A tryptophan, the only one in its chain, sits on a β-strand at the heart of the site considered here. The target is an RNA-binding protein from Vibrionaceae, possibly a single domain of it, and the binder is a nanobody of 118 residues. All structures and outcomes below are computed predictions, and real binding may differ.

Target sequence: MKQHSLKIRTEYLNAILDGDKTFEIRENDRDFKVGDRIHLSDGNRYLVIRIKYITDFAQQDGYIVFSFDWIEGGKL

Starting nanobody: EVQLVESGGGLVQPGGSLRLSCTASGMIENIQYMGWYRQAPGNQRELAATISRYGGTLYADSVKGRFTISRDKNTVYLQMNSLKPEDTAVYYCHLVKPIGIFRGAKYWGQGTQVTVSS

Computed backbone of the complex, before any changes:
């Protein structure tokens, strides 16, 4: 299990919290795996999410889409 | 389908306290997080507090230190202390659950009025 740090725009963080955004699309430059944790931050607030499902189906080369659980949150 | 029933709103003087509760019923398996949004007259609805199924919490800056969110199964509570006139709003219970690998559903309560006035 690894932990990664990623930035997210405030509008997308709000969409996650609101329930509209249930996924992330990212370049797989860090070999993301199911069970990995991600510290997602907009510079003011953060979530720690855990990857549930990953696929690269229909993505540009080097990109993945993944779903997640929200584990922790707070202010930076 | 999910139904959300809020209670605990009312009129209170500045410095007072209220405790909101919201109970979810219906298809309540796998609730990911529950929380409270609020809307004052003439403003957009804004997040007040939310709590994940794992106990992670997030608060708006305007309520941090005064409000405490907690959850017991399918009921979420908002303890509101040191209330200010600025906290006057309709408070809406909010619930998010998955309905597929990349799909979720969100649900809202009908709202409960909180009025902080001297």
């Amino acid at each position: 299990m690894k932990q990664h740090s990623l930035k997210i725009r405030t509008e997308y963080l709000n969409a996650i919290l609101d329930g509209d955004k249930t996924f992330e699309i990212r370049e797989n430059d860090r070999d993301f795996k199911v069970g990995d944790r991600i510290h997602l931050s907009d510079g003011n607030r953060y979530l720690v999410i855990r990857i549930k499902y990953i696929t690269d189906f229909a993505q540009q080369d080097g990109y993945i889409v993944f779903s997640f659980d929200w584990i922790e949150g707070g202010k930076l | 389908e999910v139904q959300l029933v809020e209670s605990g709103g009312g009129l209170v003087q500045p410095g007072g306290s209220l405790r909101l509760s919201c109970t979810a019923s219906g298809m309540i398996e796998n609730i990911q997080y529950m929380g409270w949004y609020r809307q004052a007259p003439g403003n957009q609805r804004e997040l007040a507090a939310t709590i994940s199924r794992y106990g992670g919490t997030l608060y708006a800056d305007s309520v941090k230190g005064r409000f405490t969110i907690s959850r017991d199964k399918n009921t979420v509570y908002l303890q509101m202390n040191s209330l200010k006139p600025e906290d006057t709003a309709v408070y809406y219970c909010h619930l998010v659950k998955p309905i597929g690998i990349f799909r979720g559903a969100k649900y809202w309560g009908q709202g409960t009025q909180v009025t902080v006035s001297s």

Residues are numbered sequentially along each chain, not by an antibody scheme. At the start, binder Y33 in CDR1 and T50, S52 and L58 in CDR2 gather around the tryptophan, target W70. CDR3 covers target D18 to F23 and reaches the strands carrying target Y53 and V65 to S67. Each mutant is made from, and compared with, the best nanobody so far, called the template.

The first mutant is G56M+I101Q. In the template, G56 in CDR2 forms a main-chain hydrogen bond with the backbone of target I71, and I101 in CDR3 rests against target Y53. The result is a large predicted loss. The mutant cannot be placed reliably on the target, so neither mutation can be singled out, and both are dropped.

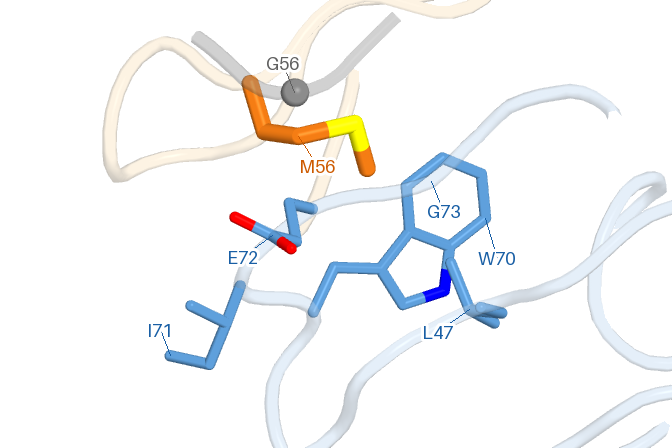
The G56M site, with the old residue in gray, the new side chain in orange and target L47 and W70 to G73 in blue. Here and below, any dashes link polar atoms that lie close in one sampled model; the discussion ignores those that don't recur across predictions.

G56H changes only the glycine that pairs with the backbone of target I71. A large loss is again predicted, with no dependable binding geometry, and glycine stays. A change here is thus enough to disrupt the modelled complex, probably because the close approach of the two backbones leaves little room for a side chain.

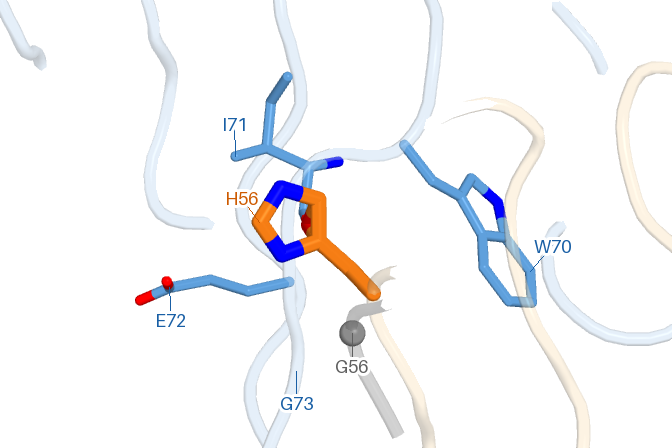
G56H beside target W70, I71, E72 and G73.

Y33L replaces the CDR1 tyrosine that lies against target L17 and W70 and hydrogen-bonds to the backbone of target I16. This mutant is set aside with a large predicted loss. Leucine keeps only the W70 contact. Elsewhere, the hydrogen bonds from binder Q32 to target D69 and from binder G56 to target I71 disappear, and binder L58 leaves target R45, suggesting that CDR1 and CDR2 both sit less well.

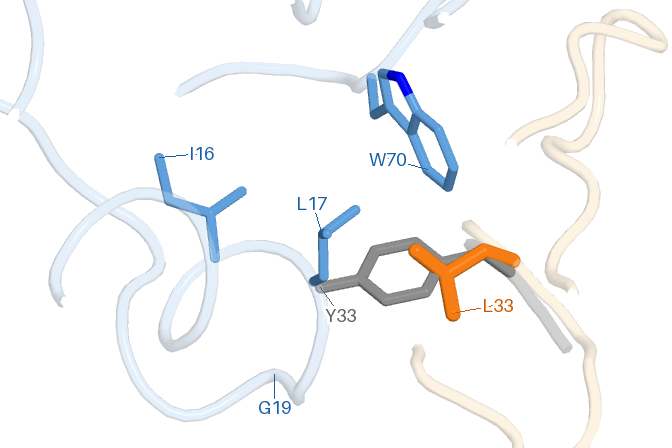
Y33L with target I16, L17, G19 and W70.

G56E+G104R puts an acid at the glycine bonded to target I71 and a base at a CDR3 glycine that only grazes target T22. The predicted loss is large, no credible complex emerges, and the template stands. Crowding at binder position 56 would fit all the substitutions tried there, although the arginine may contribute.

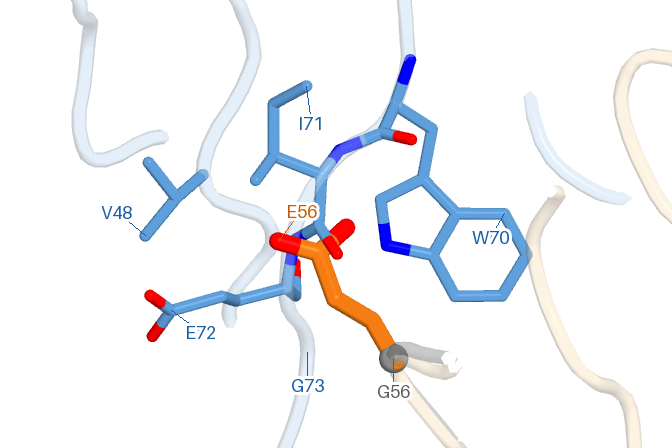
G56E laid onto the template's pose, with target V48 and W70 to G73.

In Q32K+G104N, the same lightly engaged CDR3 glycine changes along with Q32 in CDR1, which hydrogen-bonds to target D69 and the backbone of target F68. The pair brings a predicted gain and becomes the template. Binder N104 hydrogen-bonds to the backbone of target G19 and packs against target T22, while K32 only brushes the glutamine's former partners. Binder K106 also reaches target G19, and binder F102 leaves target T55. The contacts point to the asparagine as the useful change, but its effect is not isolated.

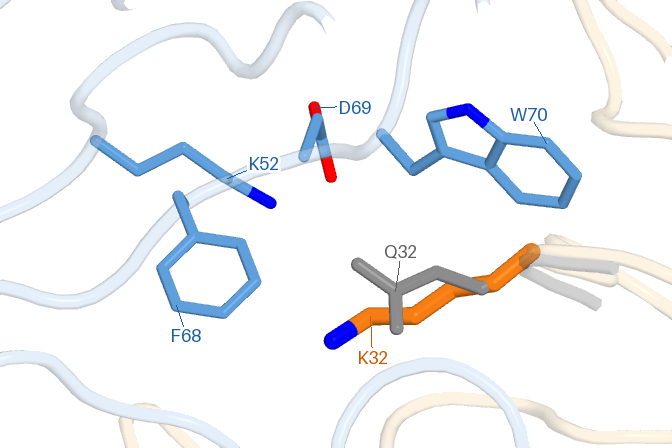
Q32K near target K52, F68, D69 and W70.

R53K+L58F alters two CDR2 residues: R53 has no steady partner, whereas L58 touches target L17, R45, L47 and W70. Together they give a large predicted loss and are not kept. F58 extends to target G73 and G74 but lacks the L47 contact, and K53 lies near the like-charged target K52. Binder Y33 gains contact with target G19, while binder S52 loses its hydrogen bond to target I71. Charge repulsion or a poorly accommodated ring could be responsible.

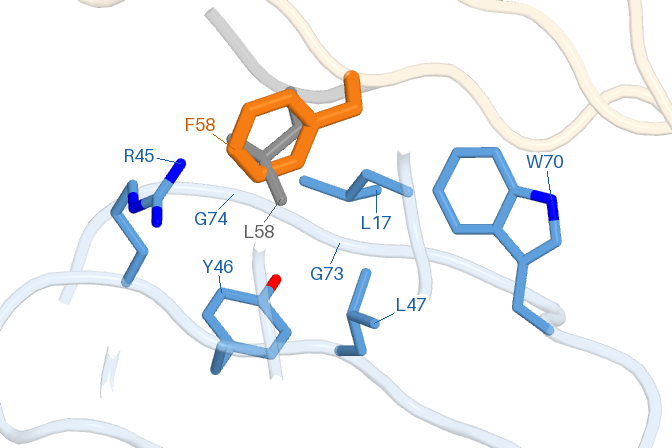
L58F among target L17, R45, L47, W70, G73 and G74.

Y33S+L58F pairs the same replacement of L58 with a small residue in place of Y33, which contacts target I16, L17 and W70. A gain is predicted, and both mutations enter the template. S33 still touches target W70, and F58 keeps the leucine's partners while adding target L13, G73 and G74. Binder K32 now forms a salt bridge with target D69 and a hydrogen bond to the F68 backbone, and binder S52 packs against target I71. Because the old tyrosine and leucine share target L17 and W70, shrinking one may make room for a ring at the other, though serine is not tested alone.

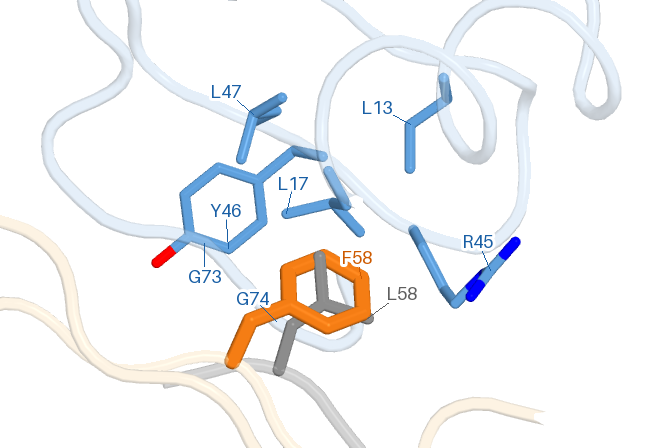
L58F in the Y33S+L58F mutant, with target L13, L17, R45, L47, G73 and G74.

F58Y+I101P adds a hydroxyl to the ring lodged among target L13, L17, L47 and W70, and puts proline in place of the isoleucine on target Y53. The outcome is a large predicted loss, leaving the template as it is. No trustworthy pose is found. A hydroxyl may be costly in such nonpolar surroundings, or proline may constrain CDR3 unfavorably.

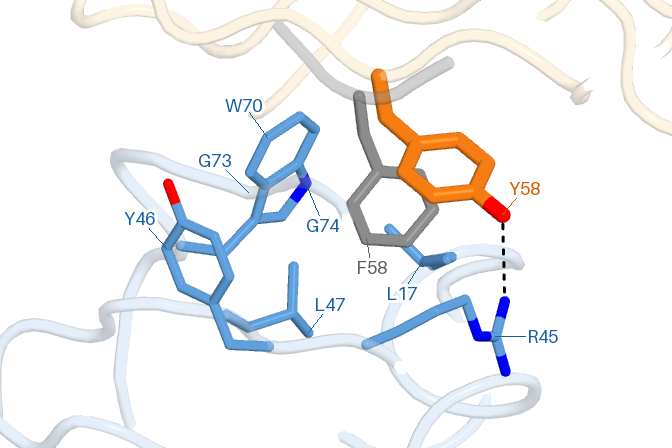
F58Y with target L17, R45, L47, W70, G73 and G74.

K32E+I101P combines that proline with a charge reversal at the lysine bonded to target D69 and F68. It too is rejected with a large predicted loss. E32 hydrogen-bonds to the backbone of target W70 but places its acid next to target D69. P101 keeps the target Y53 contact and gains a main-chain hydrogen bond to target S67. CDR2 loosens, losing among other contacts the backbone bond between binder T57 and target G73. Repulsion in place of a salt bridge is a plausible cause, inseparable here from the proline.

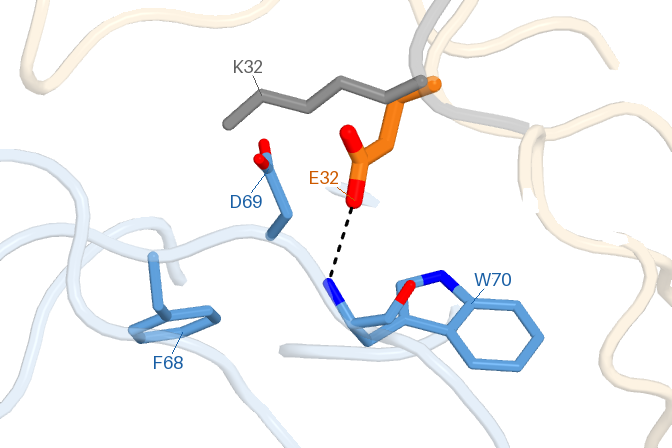
K32E beside target F68, D69 and W70.

I51L+F102I changes a CDR2 residue that scarcely meets target W70 and the CDR3 phenylalanine that nestles among target F23, Y53, V65, F66 and S67. A large predicted loss rules the pair out. L51 remains marginal, while I102 keeps the main-chain hydrogen bond to target T22 but none of the ring's packing. The shorter, branched side chain probably leaves this pocket unfilled.

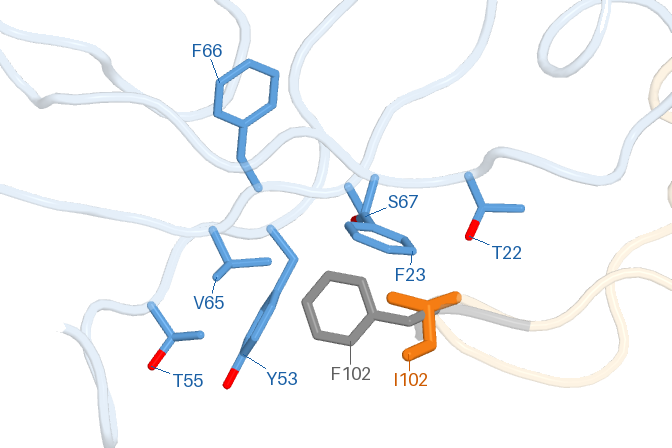
F102I with target T22, F23, Y53, V65, F66 and S67.

F58Y+G100S again modifies the ring beside target L17 and W70, now with a change at a CDR3 glycine that has no stable contact. The prediction is a large loss, without a well-defined complex, and the template is retained. Since both mutants carrying Y58 behave this way, suspicion falls on the hydroxyl, although each also alters CDR3.

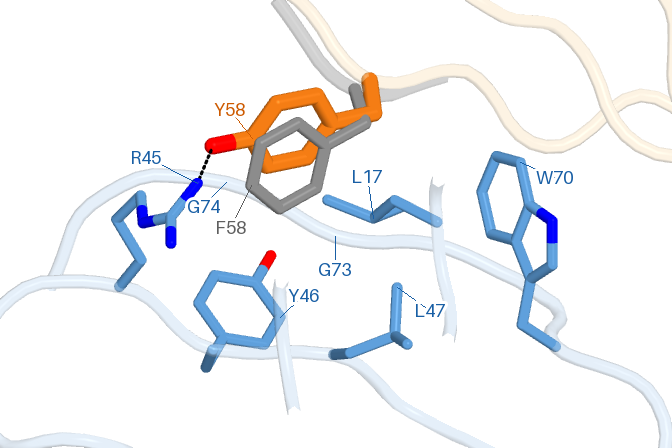
F58Y in the F58Y+G100S mutant, with target L17, R45, L47 and W70.

Y54L removes the CDR2 tyrosine that lies across target D69 and I71 and hydrogen-bonds to D69. On its own it causes a large predicted loss and is discarded. Leucine touches only I71. Binder T57 loses its bond to target G73, and binder Y37 and H94 lose interactions with target D18, so the tyrosine may help to orient the whole nanobody.

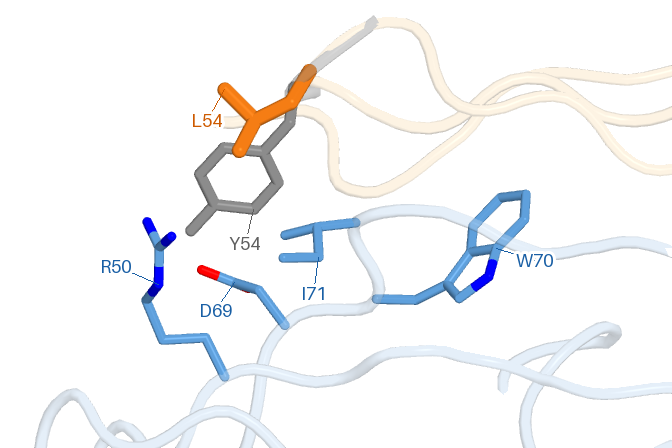
Y54L near target R50, D69, W70 and I71.

Y54W+I101M offers a larger ring at the tyrosine facing target D69 and I71, and a flexible chain at the isoleucine on target Y53. Here too the predicted loss is large, and neither is adopted. M101 preserves its contact, but W54 meets only I71, and the backbone bond from binder T57 to target G73 is absent. Aromatic bulk apparently does not replace the interaction with D69.

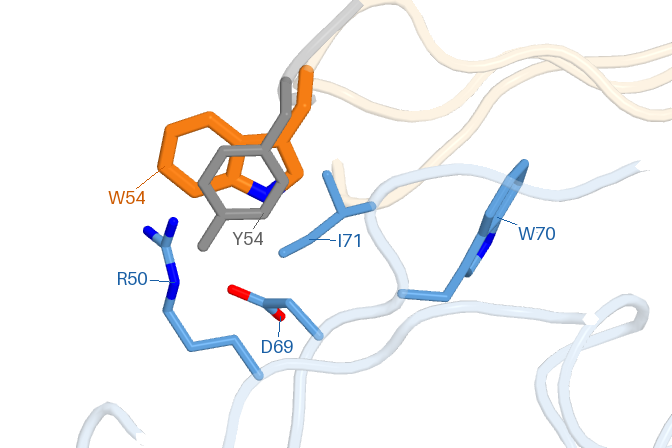
Y54W near target R50, D69, W70 and I71.

Y54K+K106A replaces the same tyrosine and truncates the CDR3 lysine that touches target G19 and forms a salt bridge with target D20. The mutant shows a large predicted loss and is not carried forward. Its position on the target is too uncertain for contacts to explain this, though removing established interactions at separate parts of the site could suffice.

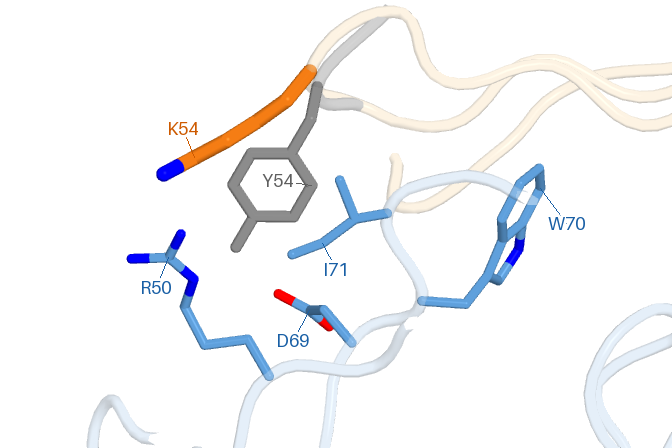
Y54K laid onto the template's pose, with target R50, D69, W70 and I71.

Y54F deletes only the hydroxyl of the tyrosine bonded to target D69. A loss is predicted, milder than for the other mutants at this position, and tyrosine stays. F54 still packs against target D69 and I71, but without the hydrogen bond. The salt bridge of binder K32, the backbone bond of binder T57 and the contact of binder F58 with target L47 also lapse. Both ring shape and hydroxyl therefore seem to matter.

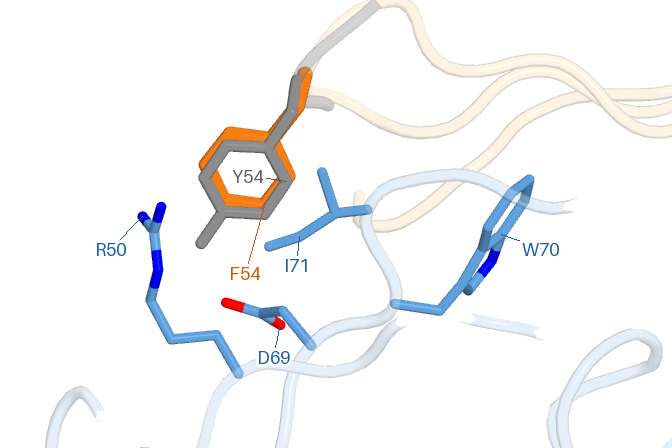
Y54F near target R50, D69, W70 and I71.

P98E introduces an acid at a CDR3 proline that makes no consistent contact with the target. It yields a predicted gain and joins the template. E98 forms a salt bridge with target K52, and binder K32 adds packing against target D69. The glutamate is also near that aspartate, but the new ion pair appears to outweigh the repulsion.

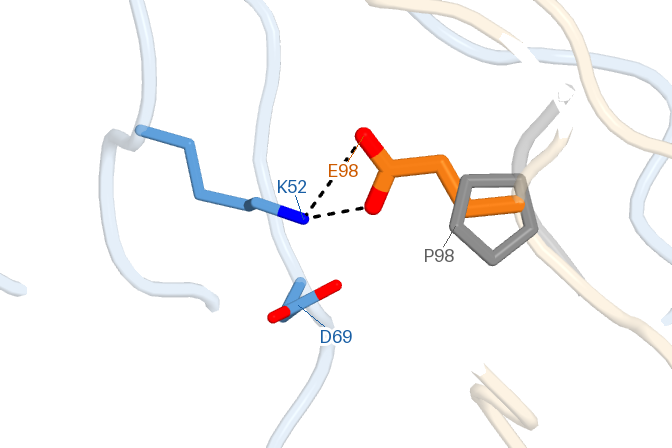
P98E with target K52 and D69.

K32E+I101P is next applied to the template containing E98, where K32 engages target F68 and D69 and I101 rests on target Y53. As before, a large predicted loss excludes it. E32 again bonds to the backbone of target W70, and P101 to target S67. These bonds seem not to compensate for bringing another acid up to target D69, although a cost from proline remains possible.

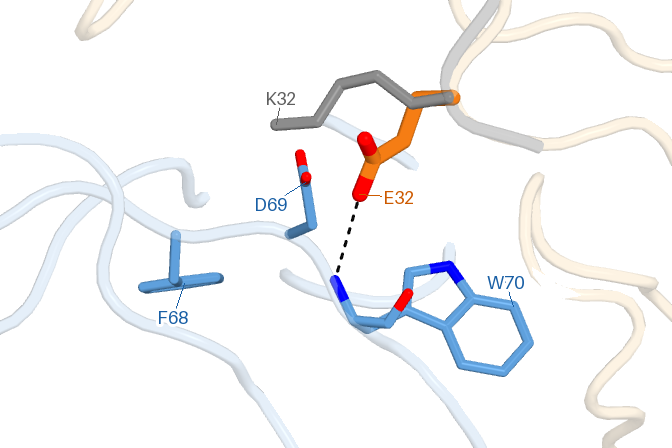
K32E in the E98 background, with target F68, D69 and W70.

T57Y+F102L changes the CDR2 threonine whose backbone pairs with target G73 and the phenylalanine in the pocket around target F23 and V65. The template is kept, as the mutant suffers a large predicted loss. Y57 merely skims target W70 and G73, without the hydrogen bond. L102 holds the bond to target T22 but packs only against target S67. Either defect could matter, and the vacated pocket recalls F102I.

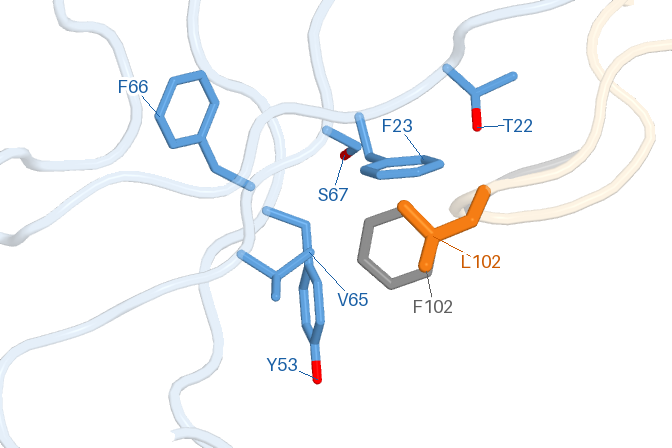
F102L with target T22, F23, Y53, V65, F66 and S67.

S52Y+I101R enlarges the CDR2 serine that touches target W70 and I71 and bonds to the I71 backbone, along with the isoleucine on target Y53. The combination gives a predicted loss and is not retained. Y52 spreads onto target L47 and E72 but lacks the hydrogen bond, while R101 bonds to target Y53 and, through its backbone, target S67. Binder K32 and V96 come against target W70, but binder T50 leaves it and K32 loses its salt bridge. The added contacts may simply displace better ones.

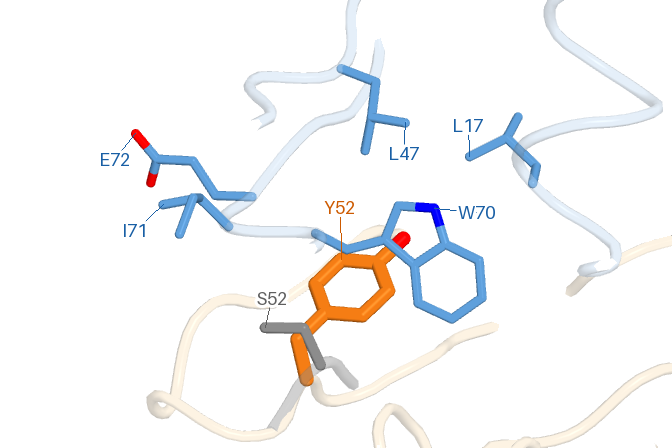
S52Y with target L17, L47, W70, I71 and E72.

The best design overall is Q32K+Y33S+L58F+P98E+G104N, which shows a large predicted gain over the starting nanobody and has a confidently modelled interface.

Its sequence: EVQLVESGGGLVQPGGSLRLSCTASGMIENIKSMGWYRQAPGNQRELAATISRYGGTFYADSVKGRFTISRDKNTVYLQMNSLKPEDTAVYYCHLVKEIGIFRNAKYWGQGTQVTVSS

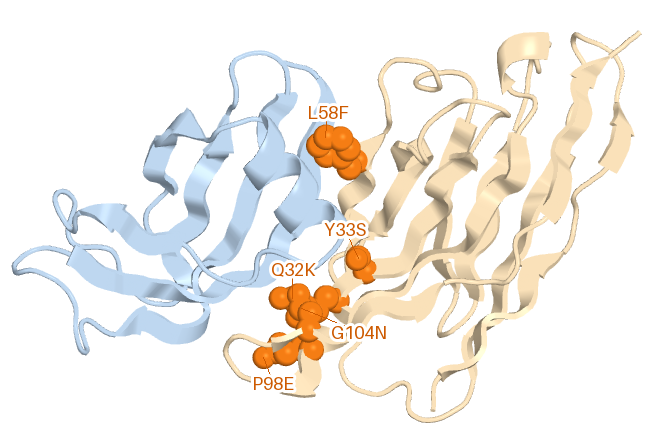
The final complex, with the target in pale blue, the binder in pale orange and side chains that differ from the start as orange spheres.

The predictions favor a binder anchored by two phenylalanines. Binder F58 lies among target L13, L17, L47 and W70, and is favored in combination with a small serine at binder position 33. Binder F102 fills the pocket formed by target F23, Y53 and V65 to S67. Around these anchors, the preferred side chains complement the target's polar groups: lysine at 32 and tyrosine at 54 for target D69, glutamate at 98 for target K52, and asparagine at 104 and lysine at 106 for the target loop at G19 and D20. Small CDR2 residues, namely S52, G56 and T57, appear to let the binder lie close to the backbone of target I71 to G73.

The predictions argue against a bulky residue at binder position 56, leucine at 33 alongside L58, and any of the tested replacements for Y54. On the weaker evidence of paired mutations, they also disfavor an acid at 32, tyrosine at 52, 57 or 58, and an aliphatic side chain in place of the ring at 102.